Substitutions in a minibinder against a Bacillota O-acetyl transferase

The target is an O-acetyl transferase from Bacillota, possibly a single domain of it: MIKKIVKRLARISTLKKGIYGKIGKGNKFSWNVFISEGAQLGSYNYVGPYTMINNAKVGNFCSIAPGVKLGQAEHSKDFFTTAQLISKDLINHSLNKEKTKIGNDVWLGANVVVLQGVTIGDGAIIGANAVVTKDIPDYAIAVGVPAKVVKYRFNENVITSLKKSNWFNYDLKKAKQVLNDMQKKESLGE

The starting design is a 66-residue minibinder: GDDDADFFLSPERMQDMMSIARDAAKEYVDQGGDPEIAADIIRSAADFIADKRAFFNDDFDYFDDS

This is the structural model for those sequences.
């Protein structure tokens, strides 16, 4: 028991290496996760191994698979260094300095890349290995390279109700209660 | 905590994730997408669910591998 506790504390310390920024509560991090000082991560997220969250703001209740890259503005700027220095269009765009914005209840598949300045809406799902170059609407399912919307999770009425419920802004217990109440209402509405 | 595990591992949520992955993969192929990418979407969803189960169901063993 005592040796297991010591190993757990050492492992937790190792897992938190490289995790900076403004971090909410109830998050679960795997190993080799990097979150930059400028990043923001909400509450109740799962972050898989080798995921890098750089110039990005992430909401609550997200499921982030292994190897995801968010807001790699410095890498994107470095990749485009010569092209961006030549192309003044990129100097006038906010894309090079804007945060990637990930909403609430988002599922990011393995190895997804989300470019700087992109917004992924609440409840969206991004298929594994996708490269997201443009904004993804709330509750959309997007896949491919570049990612494109192939479907929505729910009809517009359900999406509107979920957004109005504000469920993803509560703590875990209340969030579960709100979702359960919404499901009971759906059942009674037959 | 146990509340966290219940939320992340609820049978309804896990079934929803797999159903969504299968539907997205099918839609992708129906739109002319690469079947190998579609298979990856499904396999990755199953692997991700299994990884989350291992993370929340393994007491301290998951952290001992580092």
């Amino acid at each position: 028991m005592i040796k297991k506790i010591v190993k757990r504390l050492a492992r937790i310390s190792t897992l938190k290496k490289g995790i900076y920024g403004k971090i909410g509560k109830g998050n679960k991090f795997s190993w080799n996760v990097f979150i930059s000082e400028g990043a923001q991560l909400g509450s109740y997220n799962y972050v898989g191994p080798y995921t890098m969250i750089n110039n990005a703001k992430v909401g609550n209740f997200c499921s982030i698979a292994p190897g995801v890259k968010l807001g790699q503005a410095e890498h994107s700027k470095d990749f485009f260094t010569t092209a961006q220095l030549i192309s003044k269009d990129l100097i006038n765009h906010s894309l090079n300095k804007e945060k990637t914005k990930i909403g609430n209840d988002v599922w990011l598949g393995a190895n997804v890349v989300v470019l700087q300045g992109v917004t992924i809406g609440d409840g969206a799902i991004i298929g594994a290995n996708a490269v997201v170059t443009k904004d993804i609407p709330d509750y959309a399912i997007a896949v491919g390279v570049p990612a494109k919307v192939v479907k929505y999770r729910f009809n517009e009425n359900v999406i509107t109700s979920l957004k109005k419920s504000n469920w993803f802004n509560y703590d875990l217990k209340k969030a579960k209660q709100v979702l359960n109440d919404m499901q009971k209402k759906e059942s009674l509405g037959e | 905590g146990d509340d966290d595990a219940d939320f992340f591992l609820s049978p309804e949520r896990m079934q929803d994730m797999m159903s969504i992955a299968r539907d997205a993969a099918k839609e992708y192929v129906d739109q002319g997408g690469d079947p190998e990418i579609a298979a990856d979407i499904i396999r990755s969803a199953a692997d991700f669910i299994a990884d989350k189960r291992a993370f929340f169901n393994d007491d301290f063993d998951y952290f001992d591998d580092s």

Every structure and every effect on binding described here comes from computation, not experiment.

1. Our calculations indicated that F63L was roughly neutral toward complex formation. The binder could not be placed reliably on the target with either Phe63 or Leu63 in this loop, so there were no contacts to interpret. The starting design remained the reference, the design each new mutant was built from and compared with.

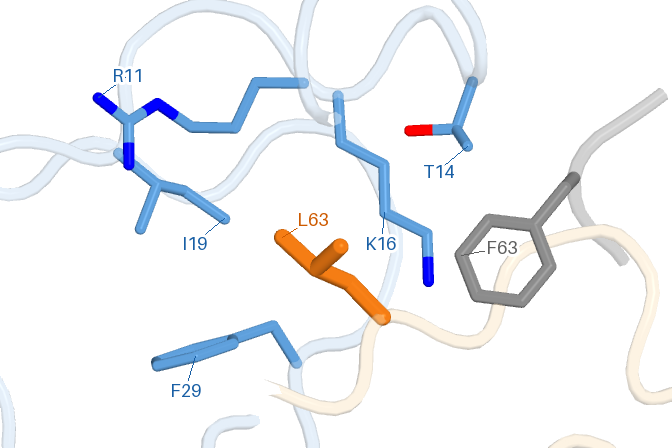
F63L near target Arg11, Thr14, Lys16, Ile19 and Phe29, with the old binder laid onto the new pose; in close-ups the old side chain is gray, the new one orange and target residues blue. These views use one predicted model apiece and draw its polar contacts as dashes; only those that persist from model to model count as bonds in the text.

2. Scoring of F56E against the target placed it below the reference. The substitution traded an aromatic ring in the binder's third helix for a negative charge. Neither design had a dependable pose, so contacts could not explain the decline. Phe56 was kept.

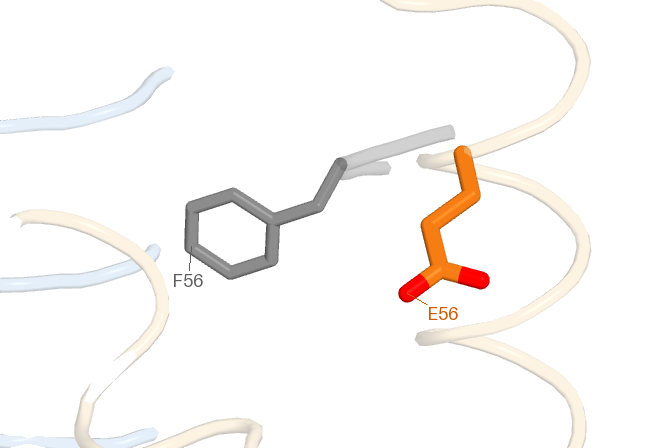
F56E, with the old binder laid onto the new pose and no target residue close enough to draw.

3. Together, D3P, D51E and F60N enhanced predicted affinity, and this mutant became the reference. A well-defined pose now appeared. Glu51, in the third helix, hydrogen-bonded to target Ser30 and Tyr46 and lay against Tyr46, Pro49 and Pro66. Asn60, in a loop, hydrogen-bonded to target Arg11, while Pro3, in the first helix, made no lasting contact. Glutamate's extra methylene may have brought its carboxylate within reach of the two hydroxyls, but no substitution was tested alone.

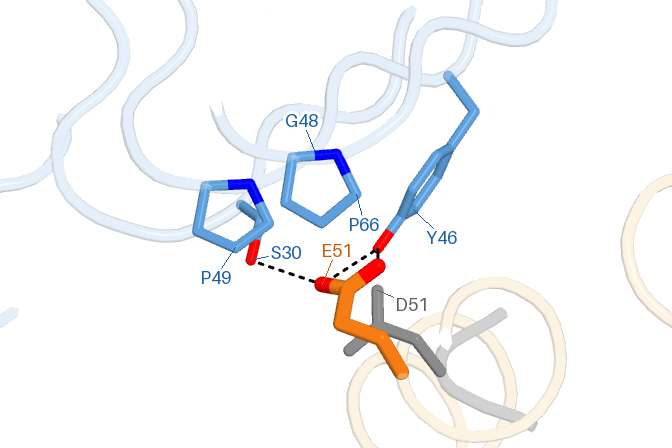
D51E with target Ser30, Tyr46, Gly48, Pro49 and Pro66.

4. According to the structural model, F48Q greatly decreased binding, and it was discarded. From the third helix, Phe48 had rested against target Tyr46, Ser63, Ile64, Ala65, Pro66 and Trp107. With Gln48, the binder no longer had a reliable pose. This largely nonpolar patch probably needed a broad hydrophobic ring, which a flexible, polar amide could not replace.

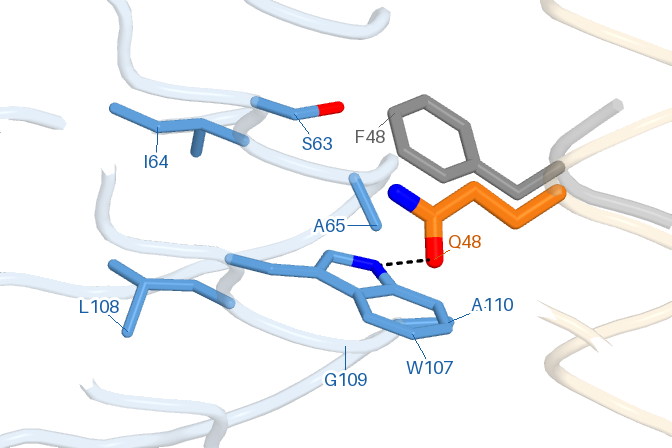
F48Q with target Ser63, Ile64, Ala65, Trp107, Leu108, Gly109 and Ala110.

5. Our calculations indicated that I41V favored complex formation, and it was carried forward. Ile41, in the third helix, had touched target Val143, whereas Val41 sat against Gly127. Glycine has no side chain, so a partner can approach the backbone closely there. Removing one carbon may have let the helix settle more snugly.

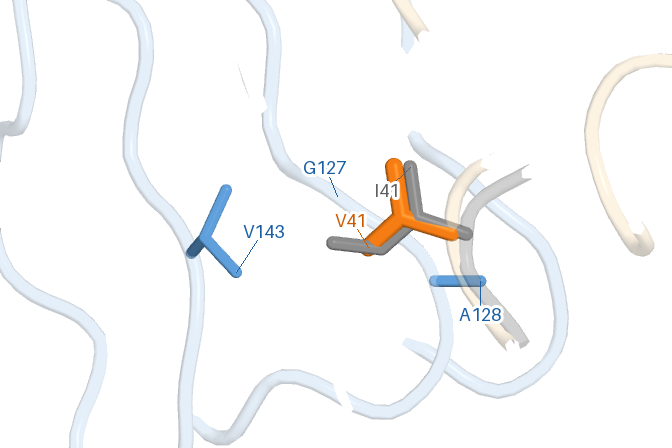
I41V with target Gly127, Ala128 and Val143.

6. Scoring placed the combination of E27W, K52V and Y62D far below the reference, which stayed unchanged. Glu27, in the second helix, had packed against target Val150, and Lys52, in the third, against target Tyr46. The loop residue Tyr62 had no consistent partner. The mutant had no trustworthy pose. Tryptophan's bulk or valine's short reach and low helix propensity could have contributed, but the effects could not be separated.

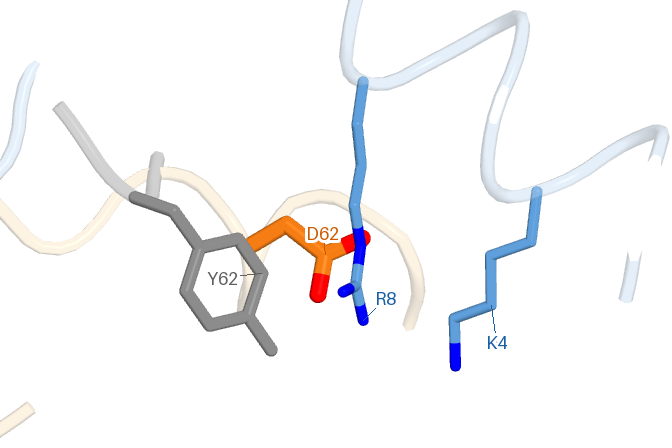
Y62D near target Lys4 and Arg8, with the mutant laid onto the earlier design's pose.

7. The F63P substitution was about neutral with respect to predicted affinity and was not kept. Neither Phe63 nor Pro63 held a steady contact with the target. Tolerance of such different side chains suggested that this loop position contributed little in this design.

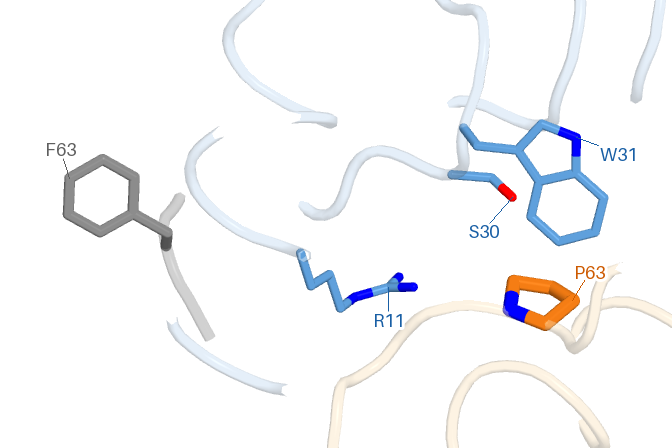
F63P near target Arg11, Ser30 and Trp31, with the old binder laid onto the new pose.

8. According to the structural model, F8I decreased binding, so Phe8 stayed. Its ring, on the first helix, had contacted target Lys28, Tyr44, Asn45 and Tyr46, while Ile8 only grazed Lys28. Both side chains are hydrophobic, so the difference probably lay in shape: branched isoleucine could not cover the surface that the flat ring had reached.

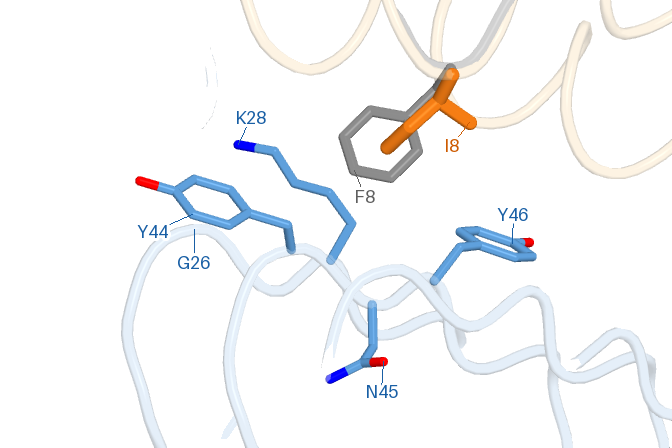
F8I with target Gly26, Lys28, Tyr44, Asn45 and Tyr46.

9. Our calculations indicated that D6Q, K52W and N60A together strongly disfavored complex formation, and none was retained. Asp6, in the first helix, had no stable contact, but Lys52 had lain against target Tyr46 and Asn60 against target Arg11. The mutant could not be positioned with confidence. Like mutant 6, it replaced the flexible chain at position 52, which hinted at a shape constraint there without proving one.

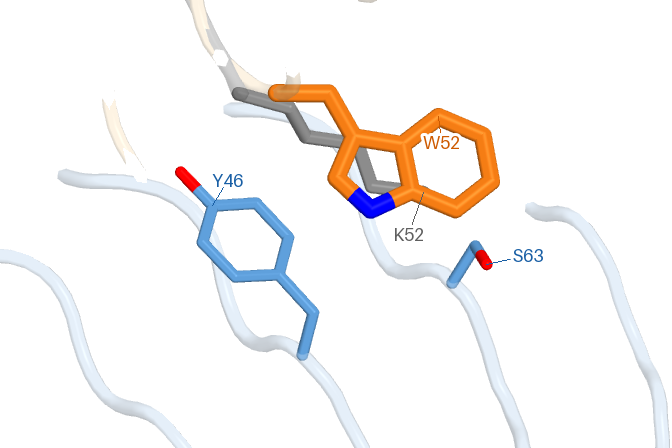
K52W with target Tyr46 and Ser63.

10. Scoring of F55Y placed it about level with the reference, and Phe55 was kept. Both rings, at this position in the third helix, packed against target Lys28, Phe29, Ser30 and Tyr46. The added hydroxyl formed no hydrogen bond to the target, suggesting that the shared aromatic ring did the work.

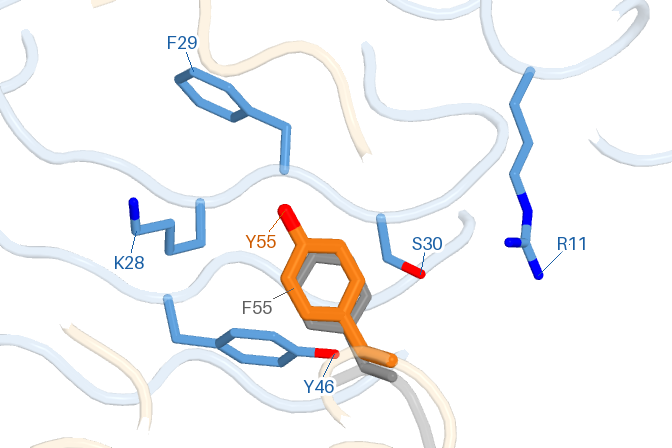
F55Y with target Arg11, Lys28, Phe29, Ser30 and Tyr46.

11. On its own, the D6Q substitution reduced predicted affinity and was dropped. Neither Asp6 nor Gln6 engaged the target steadily. Elsewhere, binder Asp61 gained packing and a salt bridge with target Arg11, and binder Tyr62 met target Lys28, so the contacts did not explain the loss. Removing a negative charge near a lysine-rich target may have mattered. D6Q could thus account for part of the decline in mutant 9.

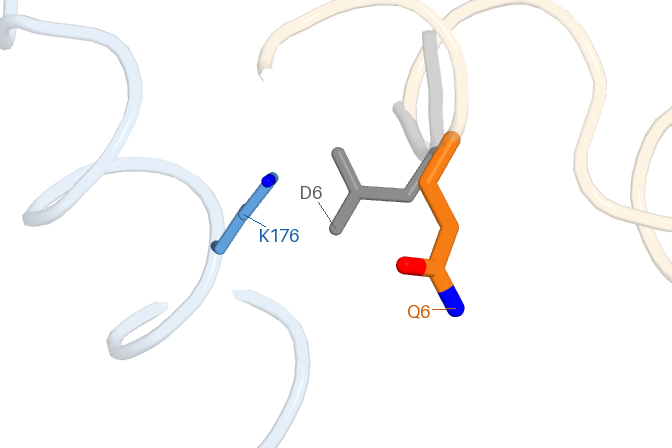
D6Q with target Lys176.

12. According to the structural model, F7W increased binding, and the mutant became the reference. Phe7, in the first helix, had contacted target Phe61, Leu172 and Lys176. Trp7 kept all three and added Trp167 and Leu179, although binder Asp4 lost its packing against target Lys28. The larger indole apparently filled this hydrophobic site more completely.

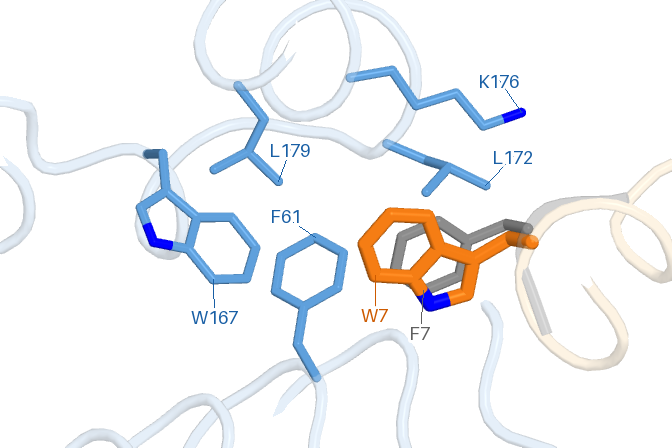
F7W with target Phe61, Trp167, Leu172, Lys176 and Leu179.

13. Our calculations indicated that D59G was essentially neutral toward complex formation, and it was not adopted. This loop position had no persistent target contact as either aspartate or glycine. Binder Phe63 gained contacts with target Ile19 and Phe29, perhaps through added loop flexibility, but with no clear net benefit.

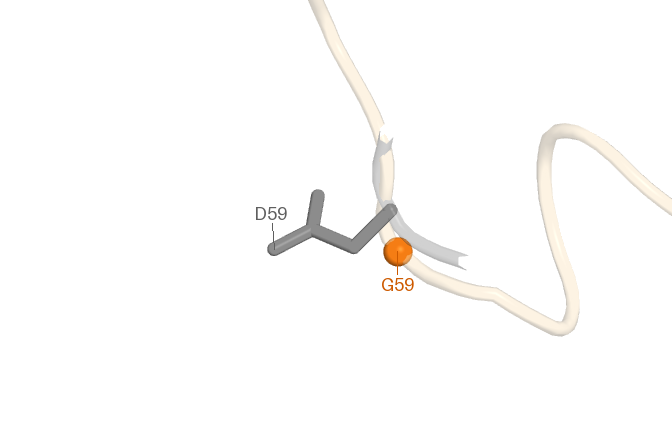
D59G, with no target residue close enough to draw.

14. Scoring placed D4M, F63S and D64S together above the reference, and all three were carried forward. Asp4, in the first helix, had formed a salt bridge with target Lys28 and touched Leu172. Met4 gave up the salt bridge but packed against Lys28, Tyr44 and Leu172. Binder positions 63 and 64 had no steady contacts before or after. Elsewhere, binder Tyr62 gained a contact with target Arg11, and Phe8 lost one with target Lys28. Methionine's nonpolar reach was a plausible source of the gain, though it was not isolated.

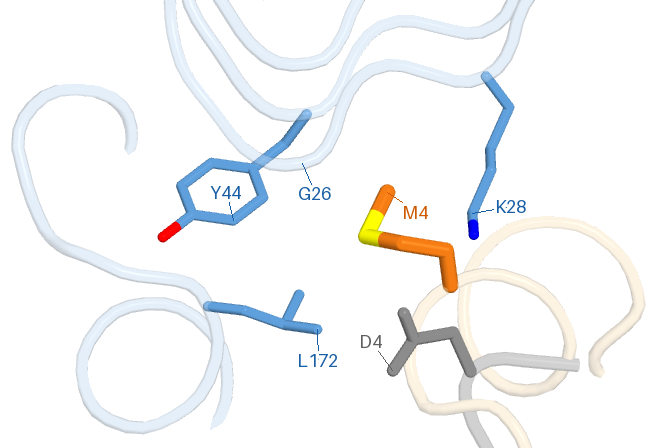
D4M with target Gly26, Lys28, Tyr44 and Leu172.

15. Combining Y28F, V41I and F48Y sharply reduced predicted affinity, and the reference stood. In the binder's second helix, Phe28 kept the contacts of Tyr28 with target Val143 and Gly144 but lost Val150. Ile41 moved from target Gly127 back to Val143, undoing the favorable change of mutant 5. Tyr48 preserved the packing of Phe48 and added a hydrogen bond to the backbone of target Ile64. The reversal at position 41 probably contributed, but each substitution's share was unknown. An extra hydrogen bond was no guarantee of a better design.

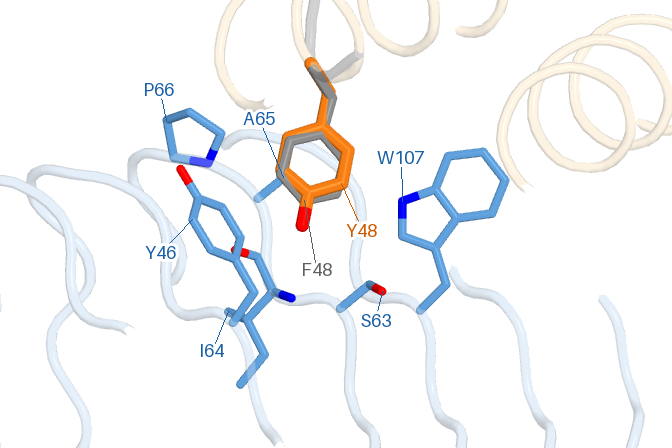
F48Y with target Tyr46, Ser63, Ile64, Ala65, Pro66 and Trp107.

16. According to the structural model, Q31N, D58P and Y62R together left binding about the same, and they were not kept. Gln31, in the second helix, had packed against target Val150 and hydrogen-bonded to its backbone; the shorter Asn31 did neither. Loop position 58 stayed free of steady contacts. Tyr62 had hydrogen-bonded to the backbone of target Lys4 and touched Lys4, Arg8 and Arg11, whereas Arg62 lay against target Trp31. Binder Asp40 gained a hydrogen bond to target Asn129, and binder Asp59 a salt bridge with Lys4. Gains and losses may have canceled.

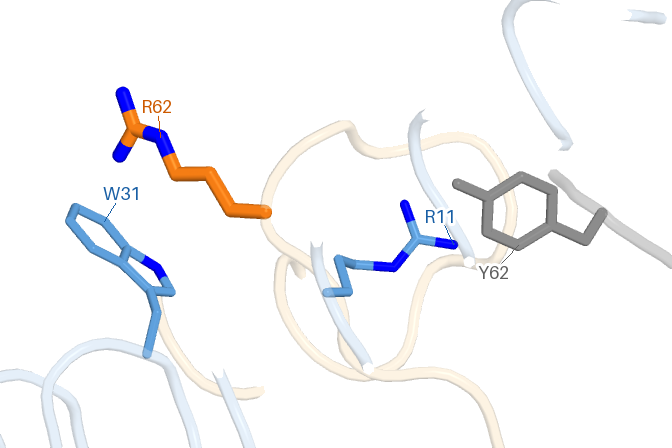
Y62R near target Arg11 and Trp31, with the old binder laid onto the new pose.

17. Our calculations indicated that K52M favored complex formation, and it was retained. Met52 packed against target Tyr46, as Lys52 had, and binder Arg13 gained a hydrogen bond to target Ser63. Methionine keeps a long, unbranched chain without the charge, which may have suited the aromatic surface. That would also fit the poor showing of the mutants carrying valine or tryptophan here, although both had other substitutions.

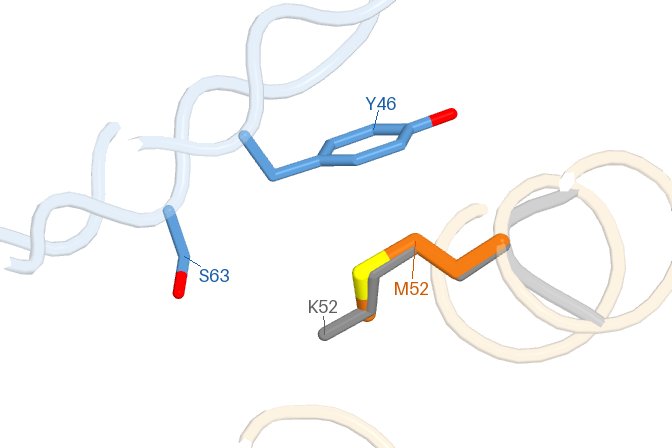
K52M with target Tyr46 and Ser63.

Mutant 17 was the best design overall, with a confidently modelled interface and far better predicted binding than the start. It carried D3P, D4M, F7W, I41V, D51E, K52M, F60N, F63S and D64S: GDPMADWFLSPERMQDMMSIARDAAKEYVDQGGDPEIAADVIRSAADFIAEMRAFFNDDNDYSSDS

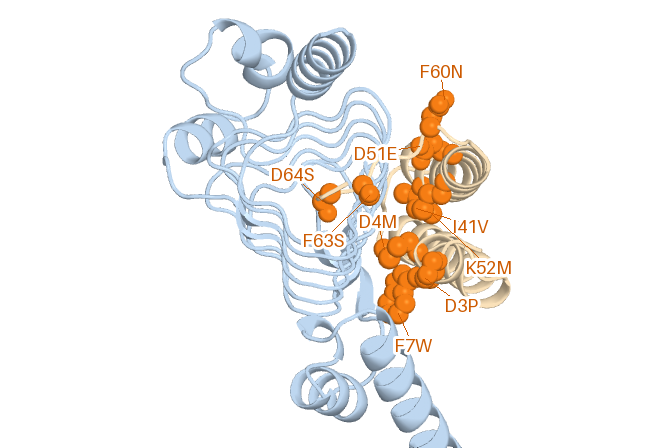
The whole final complex, with the target pale blue, the binder pale orange and side chains that differ from the start as orange spheres.

The predictions favored a binder that covered the target surface around Tyr46 and Trp107 with aromatic and other nonpolar side chains. Single substitutions supported phenylalanine at binder positions 8 and 48, tryptophan at 7 for the site around target Phe61, Trp167 and Leu179, the smaller valine at 41 against target Gly127, and methionine at 52 against target Tyr46. Position 55 accepted phenylalanine or tyrosine, and binder Phe56 also lay against target Lys28 and Tyr46 in the final model.

Other features had less direct support. Binder Glu51 hydrogen-bonded to target Ser30 and Tyr46, and Met4 packed between target Tyr44 and Leu172, but both arrived with other substitutions. Binder Met17, Ile20 and Ala45 covered target Trp107, while Glu27, Tyr28 and Gln31 met target Val150. In the final model, binder Asp2 and Asp61 formed salt bridges with target Lys28, and Ser64 hydrogen-bonded to target Gly24 and Asn27. The loop contacts shifted between mutants, however, and binder positions 59 and 63 tolerated change.

The predictions argued against glutamine at binder position 48, isoleucine at 8 or 41, glutamate at 56 and glutamine in place of Asp6. Valine and tryptophan at 52 remained suspect. Overall, they favored nonpolar side chains sized to each site, with acidic and hydrogen-bonding groups around the edges.